Shaping a nanobody against a DUF7660 protein

The target is a DUF7660 domain-containing protein from Bacteroidaceae, possibly just one domain of it. Its binding site spans helices and loops, mixing aromatic and aliphatic side chains with charged ones, many of them acidic.

Target sequence: MTMDCISKRIEEISSKKAFLAFLDELNSSFLKNSEEWENRTIDEFLNAMQSWIEDYSSSEFNDIDWGKVDYSLLARILYMGKIYE

Starting nanobody: QVQLQESGGGLVQPGGSLRLSCAASGTSLSFKALGWYRQAPGKERELVASIGILGKTKYAESVEGRFTISRDNVKNTLYLQMNSLKPEDTAMYYCRDNMRNSWGQGTQVTVSS

A model of the two together, with the target as the first chain:
């Protein structure tokens, strides 16, 4: 798979139910296709989340309101744990 | 590595339109802050338009109202719709992943009568 189906739905995550479905799909992605993950250990995943938050929030291109965390933003942070180098 | 490939450039008369495309492989554009830049001969690259992760857009004053940046997450493609083209728009156009400083190879746009 060259296109990540999970990424297409993050904008739509606005409820607990949608967020739990996202988590299930993210976990399934690791179980089925871990070779597609840039970050495959817990420490790598957490470091990637932190690095992306720091990099994007401080960039001139930031369009996220970091004073307001909702389900969609939380899902984005988790997804960046998978793919951010 | 992100691989970015521009297309859609060409020769067009003043007042004409073109749509540039930037196809990505190896990554999803829906999580990227992206931009179109241009470089005319003898000049530095300049930002033409950008789109943030949430889809907020910004434009250079010289193109605002004429150019539209957009992203198609299904096709994993970034677009630049260019209307009312002027000779001053003649340049090599590049797409960029603004967070990783990754560039495409460029597509030439030439506006002349």
């Amino acid at each position: 798979m060259t296109m990540d189906c999970i990424s297409k739905r993050i904008e739509e995550i606005s409820s607990k139910k949608a967020f739990l479905a996202f988590l299930d799909e993210l976990n399934s992605s690791f179980l089925k296709n871990s070779e597609e993950w840039e970050n495959r250990t817990i420490d790598e995943f957490l470091n990637a989340m932190q690095s992306w938050i720091e990099d994007y929030s401080s960039s001139e291109f930031n369009d996220i309101d970091w004073g307001k965390v909702d389900y969609s933003l939380l899902a984005r942070i988790l997804y960046m744990g998978k793919i951010y180098e | 590595q992100v691989q970015l490939q521009e297309s859609g450039g060409g020769l067009v008369q003043p007042g004409g339109s073109l749509r540039l495309s930037c196809a990505a492989s190896g990554t999803s554009l829906s999580f990227k802050a992206l931009g179109w830049y241009r470089q005319a001969p003898g000049k530095e690259r300049e930002l033409v338009a950008s789109i943030g992760i949430l889809g907020k857009t910004k434009y250079a004053e010289s193109v605002e109202g004429r150019f539209t940046i957009s992203r198609d997450n299904v096709k994993n493609t970034l677009y630049l719709q260019m209307n009312s083209l002027k000779p001053e728009d003649t340049a090599m156009y590049y797409c960029r992943d603004n967070m990783r400083n990754s560039w495409g190879q460029g597509t030439q746009v030439t506006v002349s009568s």

Residues are numbered sequentially along each chain, not by an antibody scheme. Nothing here has been tested at the bench: all structures and effects on binding are computed. Each round makes one or two substitutions in the best binder so far, called the reference.

The first round makes F31L+G52T. Binder F31, in CDR1, rests against target S7, I10, Y79 and M80, while G52, in CDR2, grazes target Y56, F61 and D63. Is the result a stronger binder, a weaker one, or no different?

Weaker, by prediction, so the starting design remains the reference. The variant cannot be placed reliably on the target. Losing the aromatic ring or crowding position 52 could each be responsible.

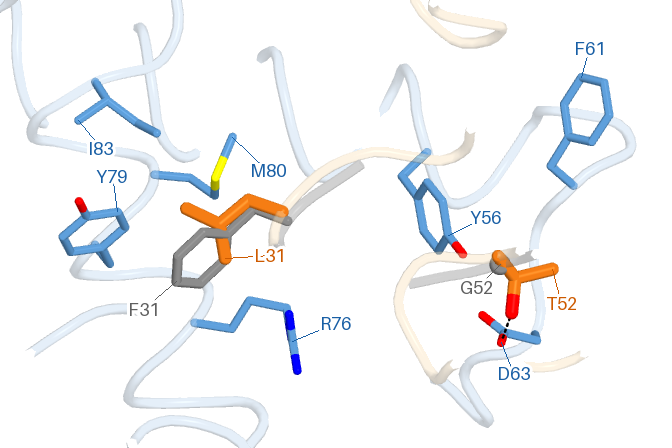
F31L+G52T near target Y56, F61, D63, Y79 and M80, with old side chains gray, new ones orange and target residues blue. The close-ups each come from a single predicted structure, whose polar contacts are dashed; the text follows the consensus of the predictions, so the two can differ.

Binder K32, in CDR1, makes no lasting contact with the target. Could K32L weaken the interaction?

That is unlikely: it is predicted to strengthen it, and K32L is carried forward. The leucine makes no lasting contact either, although binder K58 gains a hydrogen bond to the backbone of target E60. The benefit may be indirect, perhaps through the shape of the loop.

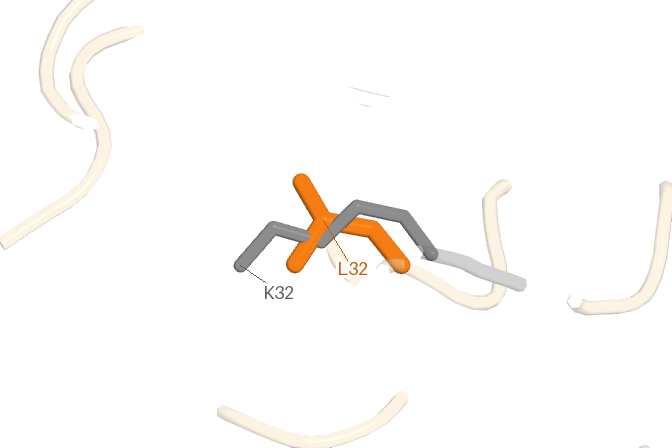
K32L, with no target residue near enough to be drawn.

Binder G52 only brushes target Y56, F61 and D63. Does G52A improve recognition of the target?

No, predicted recognition is about the same, and the reference stands. Alanine meets target D63 and the backbone of binder S30 gains a hydrogen bond to target R76, but binder I53 loses its backbone bond to D63. Gains and losses appear to cancel.

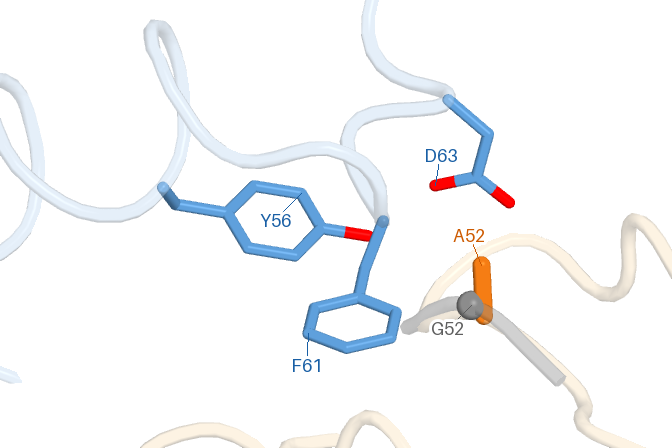
G52A beside target Y56, F61 and D63.

Binder S28, in CDR1, hardly reaches target S7, while K56, in CDR2, lies against target D63 and bonds to it through the backbone. How would you describe the impact of S28P+K56T on binding?

Positive, according to the prediction, and both substitutions join the reference. Proline settles against target S7, and threonine keeps the D63 contacts while adding a side-chain hydrogen bond. Proline may stiffen CDR1, and a hydroxyl suits a carboxylate, but neither substitution can be credited alone.

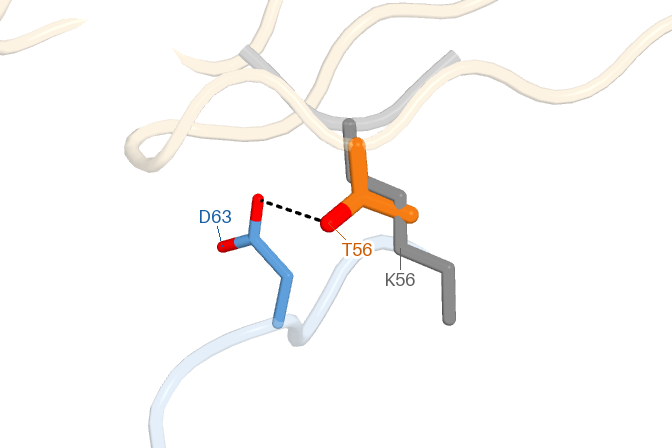
K56T beside target D63.

Binder P28 now touches target S7, and L54, in CDR2, lies against target D63 and I64. With P28S+L54E, does the binder become less sticky?

Yes, it is predicted to be less sticky, and the pair is dropped. Serine only skims target K8, while glutamate keeps the leucine's contacts and adds a salt bridge to target R76. A negative charge beside D63 may cost more than the bridge returns, or the loss of proline may matter.

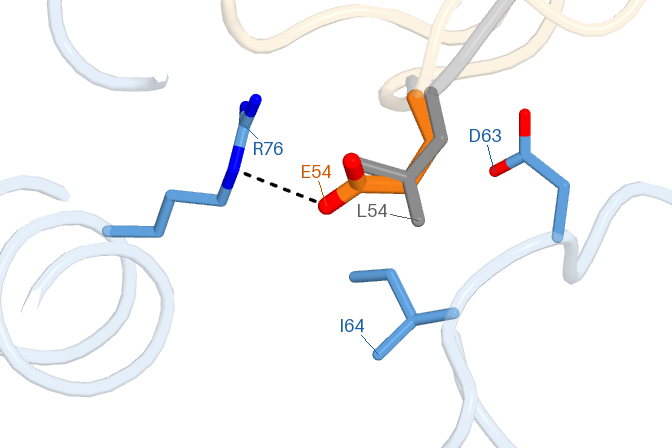
L54E among target D63, I64 and R76.

Binder G52 still sits at the edge of target Y56, F61 and D63. With P28 and T56 now in the binder, should we expect G52A to leave binding intact or change it?

Modelled binding is left about intact, and glycine stays. Alanine again meets target D63, while binder I53 loses its bond to D63 and binder S50 loses target F61. A methyl group seems to fit only at its neighbours' expense.

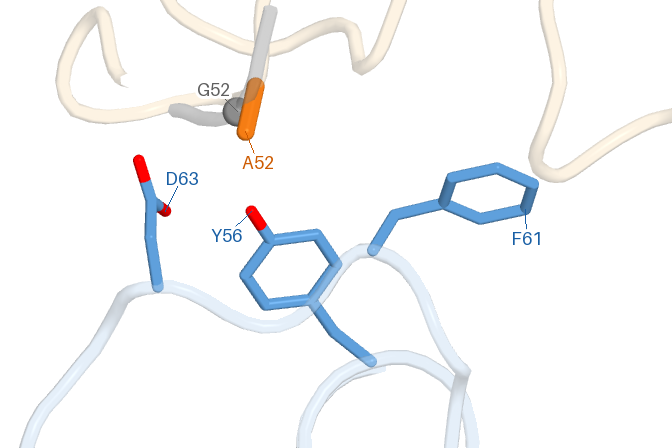
G52A with target Y56, F61 and D63.

Binder A33, in CDR1, touches target Y56. Binder R100, in CDR3, leans on target Y84 and hydrogen-bonds to the backbone of I83. Does A33I+R100M count as stronger, weaker or unchanged?

It is a far weaker binder in the prediction, and is discarded. Isoleucine reaches target Y56 and F61, but methionine scarcely meets I83 and Y84. Losing arginine's polar hold near the target's C terminus is a plausible cause, though the bulkier isoleucine could contribute.

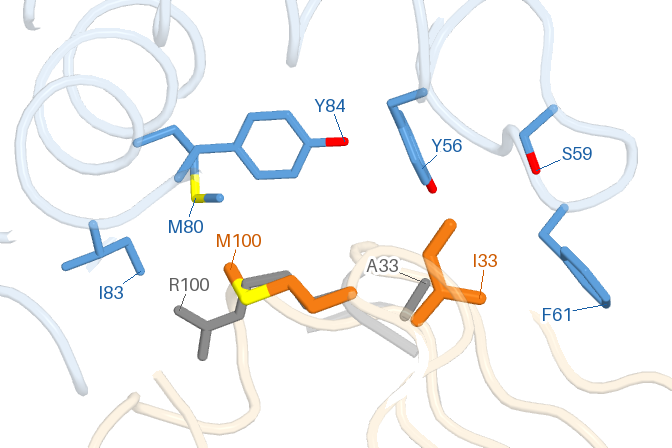
A33I+R100M near target Y56, F61, I83 and Y84.

Binder M99, in CDR3, lies across target D55, Y56 and S59. Could M99V weaken the interaction?

Probably not: the computed interaction is stronger, and M99V enters the reference. Valine keeps target D55 and Y56 but gives up S59. Binder T27 gains target I83, and binder R100 moves its hydrogen bond from the backbone of target I83 to that of E85. A short, branched side chain may lose less freedom on binding than flexible methionine.

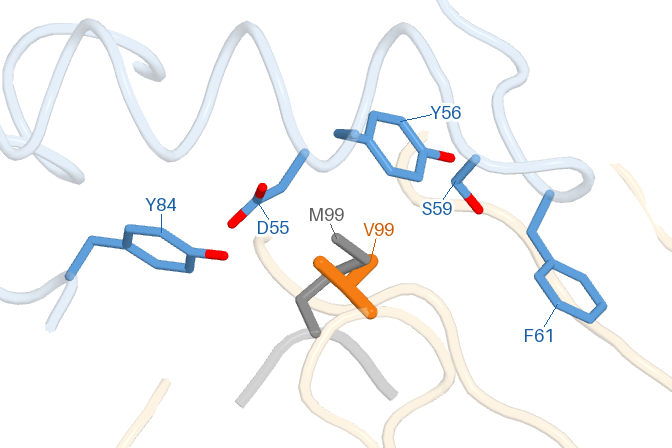
M99V near target D55, Y56 and S59.

In this reference, binder P28 rests on target Y79, and N98, in CDR3, on target F61. Does P28N+N98W confer better recognition?

No, predicted recognition is much worse, so neither is kept. The new asparagine touches target M3, and tryptophan spreads over target D55, Y56, S59 and F61. The binder shifts, and its S30 loses hydrogen bonds to target S7 and R76. The large ring may displace the binder, or CDR1 may suffer without proline.

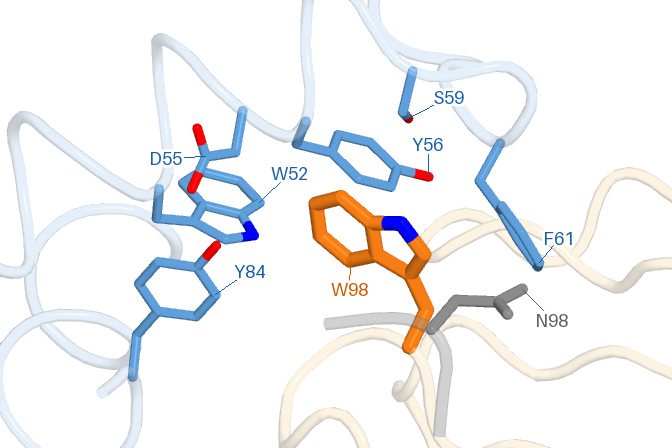
N98W near target D55, Y56, S59 and F61, with the old binder laid onto the new pose.

Binder L54 contacts target D63 and I64, with a backbone hydrogen bond to D63. What impact does L54H have on binding?

A negative one is predicted, and leucine stays. Histidine keeps the same contacts, so they do not explain the result. A polar ring may be a poorer partner than leucine for the hydrophobic target I64.

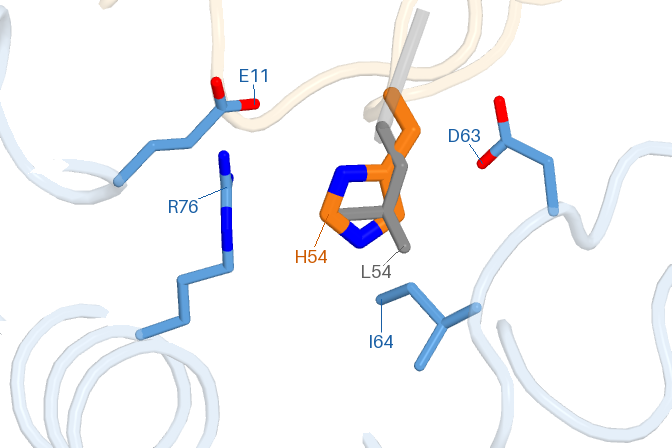
L54H among target E11, D63, I64 and R76.

Binder L54 sits by target D63 and I64, and binder N98 by target F61. Does L54K+N98V make the binder less sticky?

Yes, it is expected to be less sticky, and the reference holds. Both positions keep their contacts, and binder A33 and L47 also reach target F61. Lysine forms no salt bridge with target D63, so its charge may go uncompensated, but this round cannot separate the two substitutions.

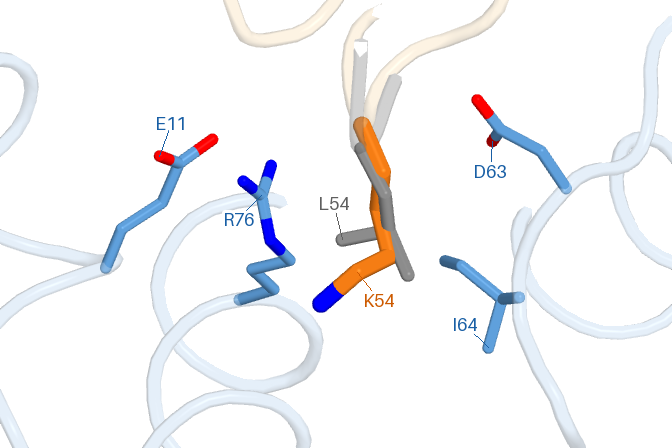
L54K among target E11, D63, I64 and R76.

The ring of binder P28 lies against target Y79. Should P28D leave binding as it is, or change it?

It changes predicted binding for the worse, so proline is retained. Aspartate hydrogen-bonds to target S7 but leaves Y79. Binder T27 loses target I83, and binder S30 loses its bonds to target S7 and R76, suggesting that proline helps position this stretch of CDR1.

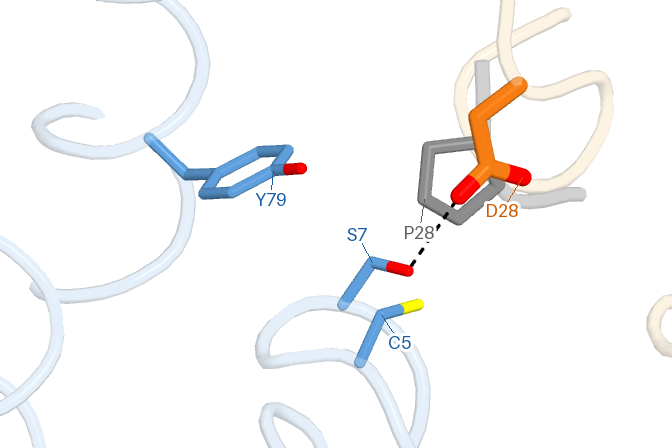
P28D near target C5, S7 and Y79.

Binder F31 nestles among target S7, I10, R76, Y79 and M80. Where does F31Y belong: stronger binder, weaker binder or no change?

It is a weaker binder as modelled, and is set aside. Tyrosine keeps those contacts and adds a hydrogen bond to the backbone of target S7, while binder R100 loses its bond to target E85. The new bond may not repay the cost of bringing a hydroxyl into largely hydrophobic surroundings.

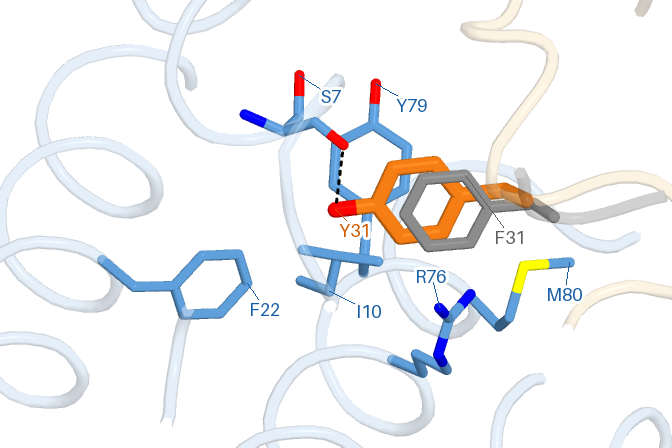
F31Y among target S7, I10, R76, Y79 and M80.

Binder N98 touches target F61. Could N98V on its own weaken the interaction?

Yes, weakening is predicted, and asparagine stays. Valine still meets target F61, joined by binder A33 and L47, but binder T27, P28 and S30 lose contacts with target I83, Y79 and S7, respectively. Closer packing around F61 may come at the expense of CDR1.

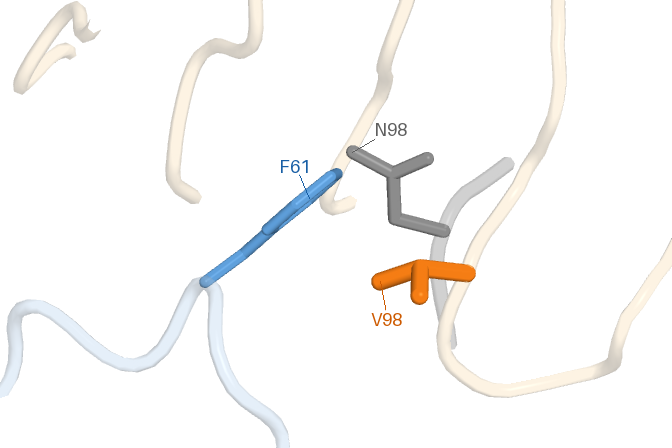
N98V beside target F61.

Binder T56 hydrogen-bonds to target D63. Binder R100 forms a salt bridge with target D55 and hydrogen bonds with Y84 and the backbone of E85. Does T56H+R100H improve recognition?

No, computed recognition worsens sharply, and the pair is rejected. The histidines still touch target D63 and Y84, but the salt bridge and the side-chain hydrogen bonds disappear. Histidine probably lacks arginine's reach and dependable charge, and may not mimic threonine's hydroxyl. How the penalty divides between them is unknown.

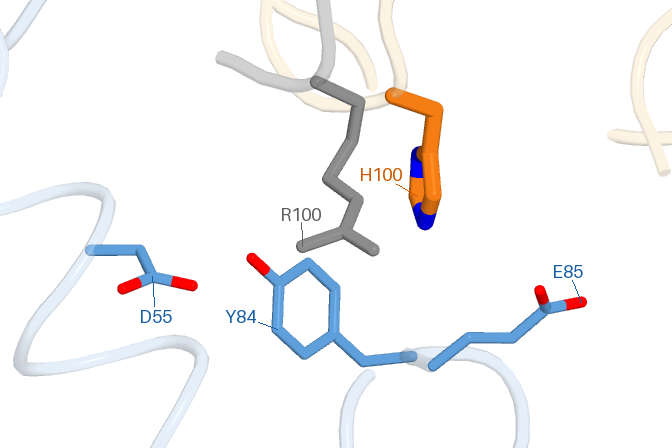
R100H near target D55, Y84 and E85.

Binder G52 makes only glancing contact with target Y56, F61 and D63. How does G52R affect binding?

Negatively, in the prediction, so glycine remains. Arginine presses against target F61 and D63 without forming a salt bridge, while binder A33 loses target Y56 and binder S50 loses F61. A space that tolerates alanine seems too tight for arginine.

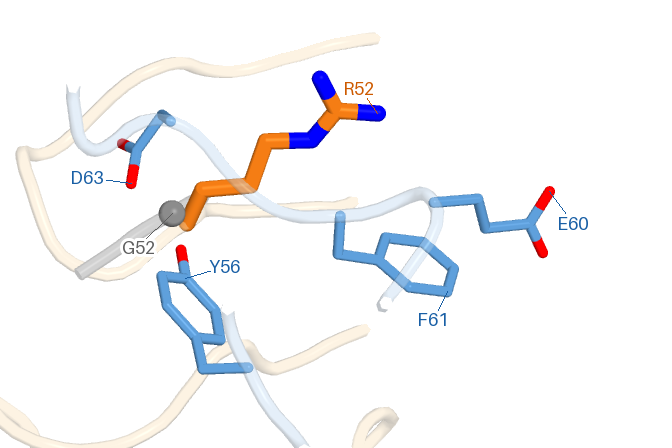
G52R near target Y56, E60, F61 and D63.

Binder I53, in CDR2, fits against target W52, Y56 and R76, and its neighbour L54 against target D63 and I64. Is the I53Y+L54T variant less sticky?

Yes, it is predicted to be far less sticky, and is not adopted. Tyrosine and threonine gain hydrogen bonds to target W52 and D63 but lose R76 and I64, respectively, and binder G55 loses its backbone bond to D63. Trading aliphatic packing for polar contacts seems costly here, though either substitution could dominate.

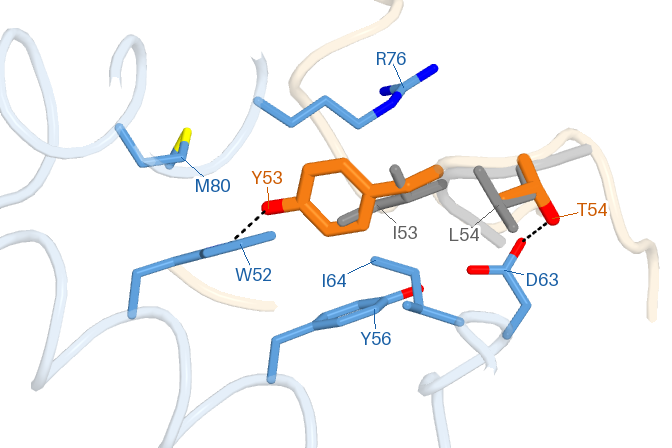
I53Y+L54T among target W52, Y56, D63, I64 and R76.

The best design overall carries S28P+K32L+K56T+M99V. It is predicted to bind far better than the starting nanobody, with moderate confidence in the modelled interface.

Final nanobody: QVQLQESGGGLVQPGGSLRLSCAASGTPLSFLALGWYRQAPGKERELVASIGILGTTKYAESVEGRFTISRDNVKNTLYLQMNSLKPEDTAMYYCRDNVRNSWGQGTQVTVSS

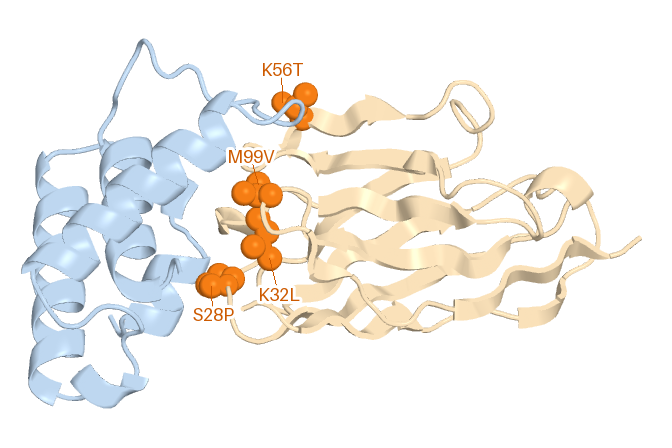
The final complex, with the target pale blue, the binder pale orange and side chains that differ from the start shown as orange spheres.

What does this target want from a binder? In CDR1, the predictions favor phenylalanine at 31 against target I10, Y79 and M80, proline at 28 beside Y79, and leucine over lysine at 32, despite its lack of steady contact.

In CDR2, they favor backbone hydrogen bonds from binder positions 53 to 56 to target D63, with threonine at 56 offering its hydroxyl as well. Position 52 does best as glycine or alanine. Isoleucine at 53 covers target W52 and Y56, and leucine at 54 covers target I64. In CDR3, they favor asparagine at 98 beside target F61, compact valine at 99 against target D55 and Y56, and arginine at 100 reaching target D55, Y84 and E85, although the evidence for 53, 56 and 100 comes only from paired substitutions.

The predictions argue against bulk at 52, polar or charged side chains at 54, hydrophobic replacements at 98, and gaining a single hydrogen bond or salt bridge at the cost of the surrounding fit.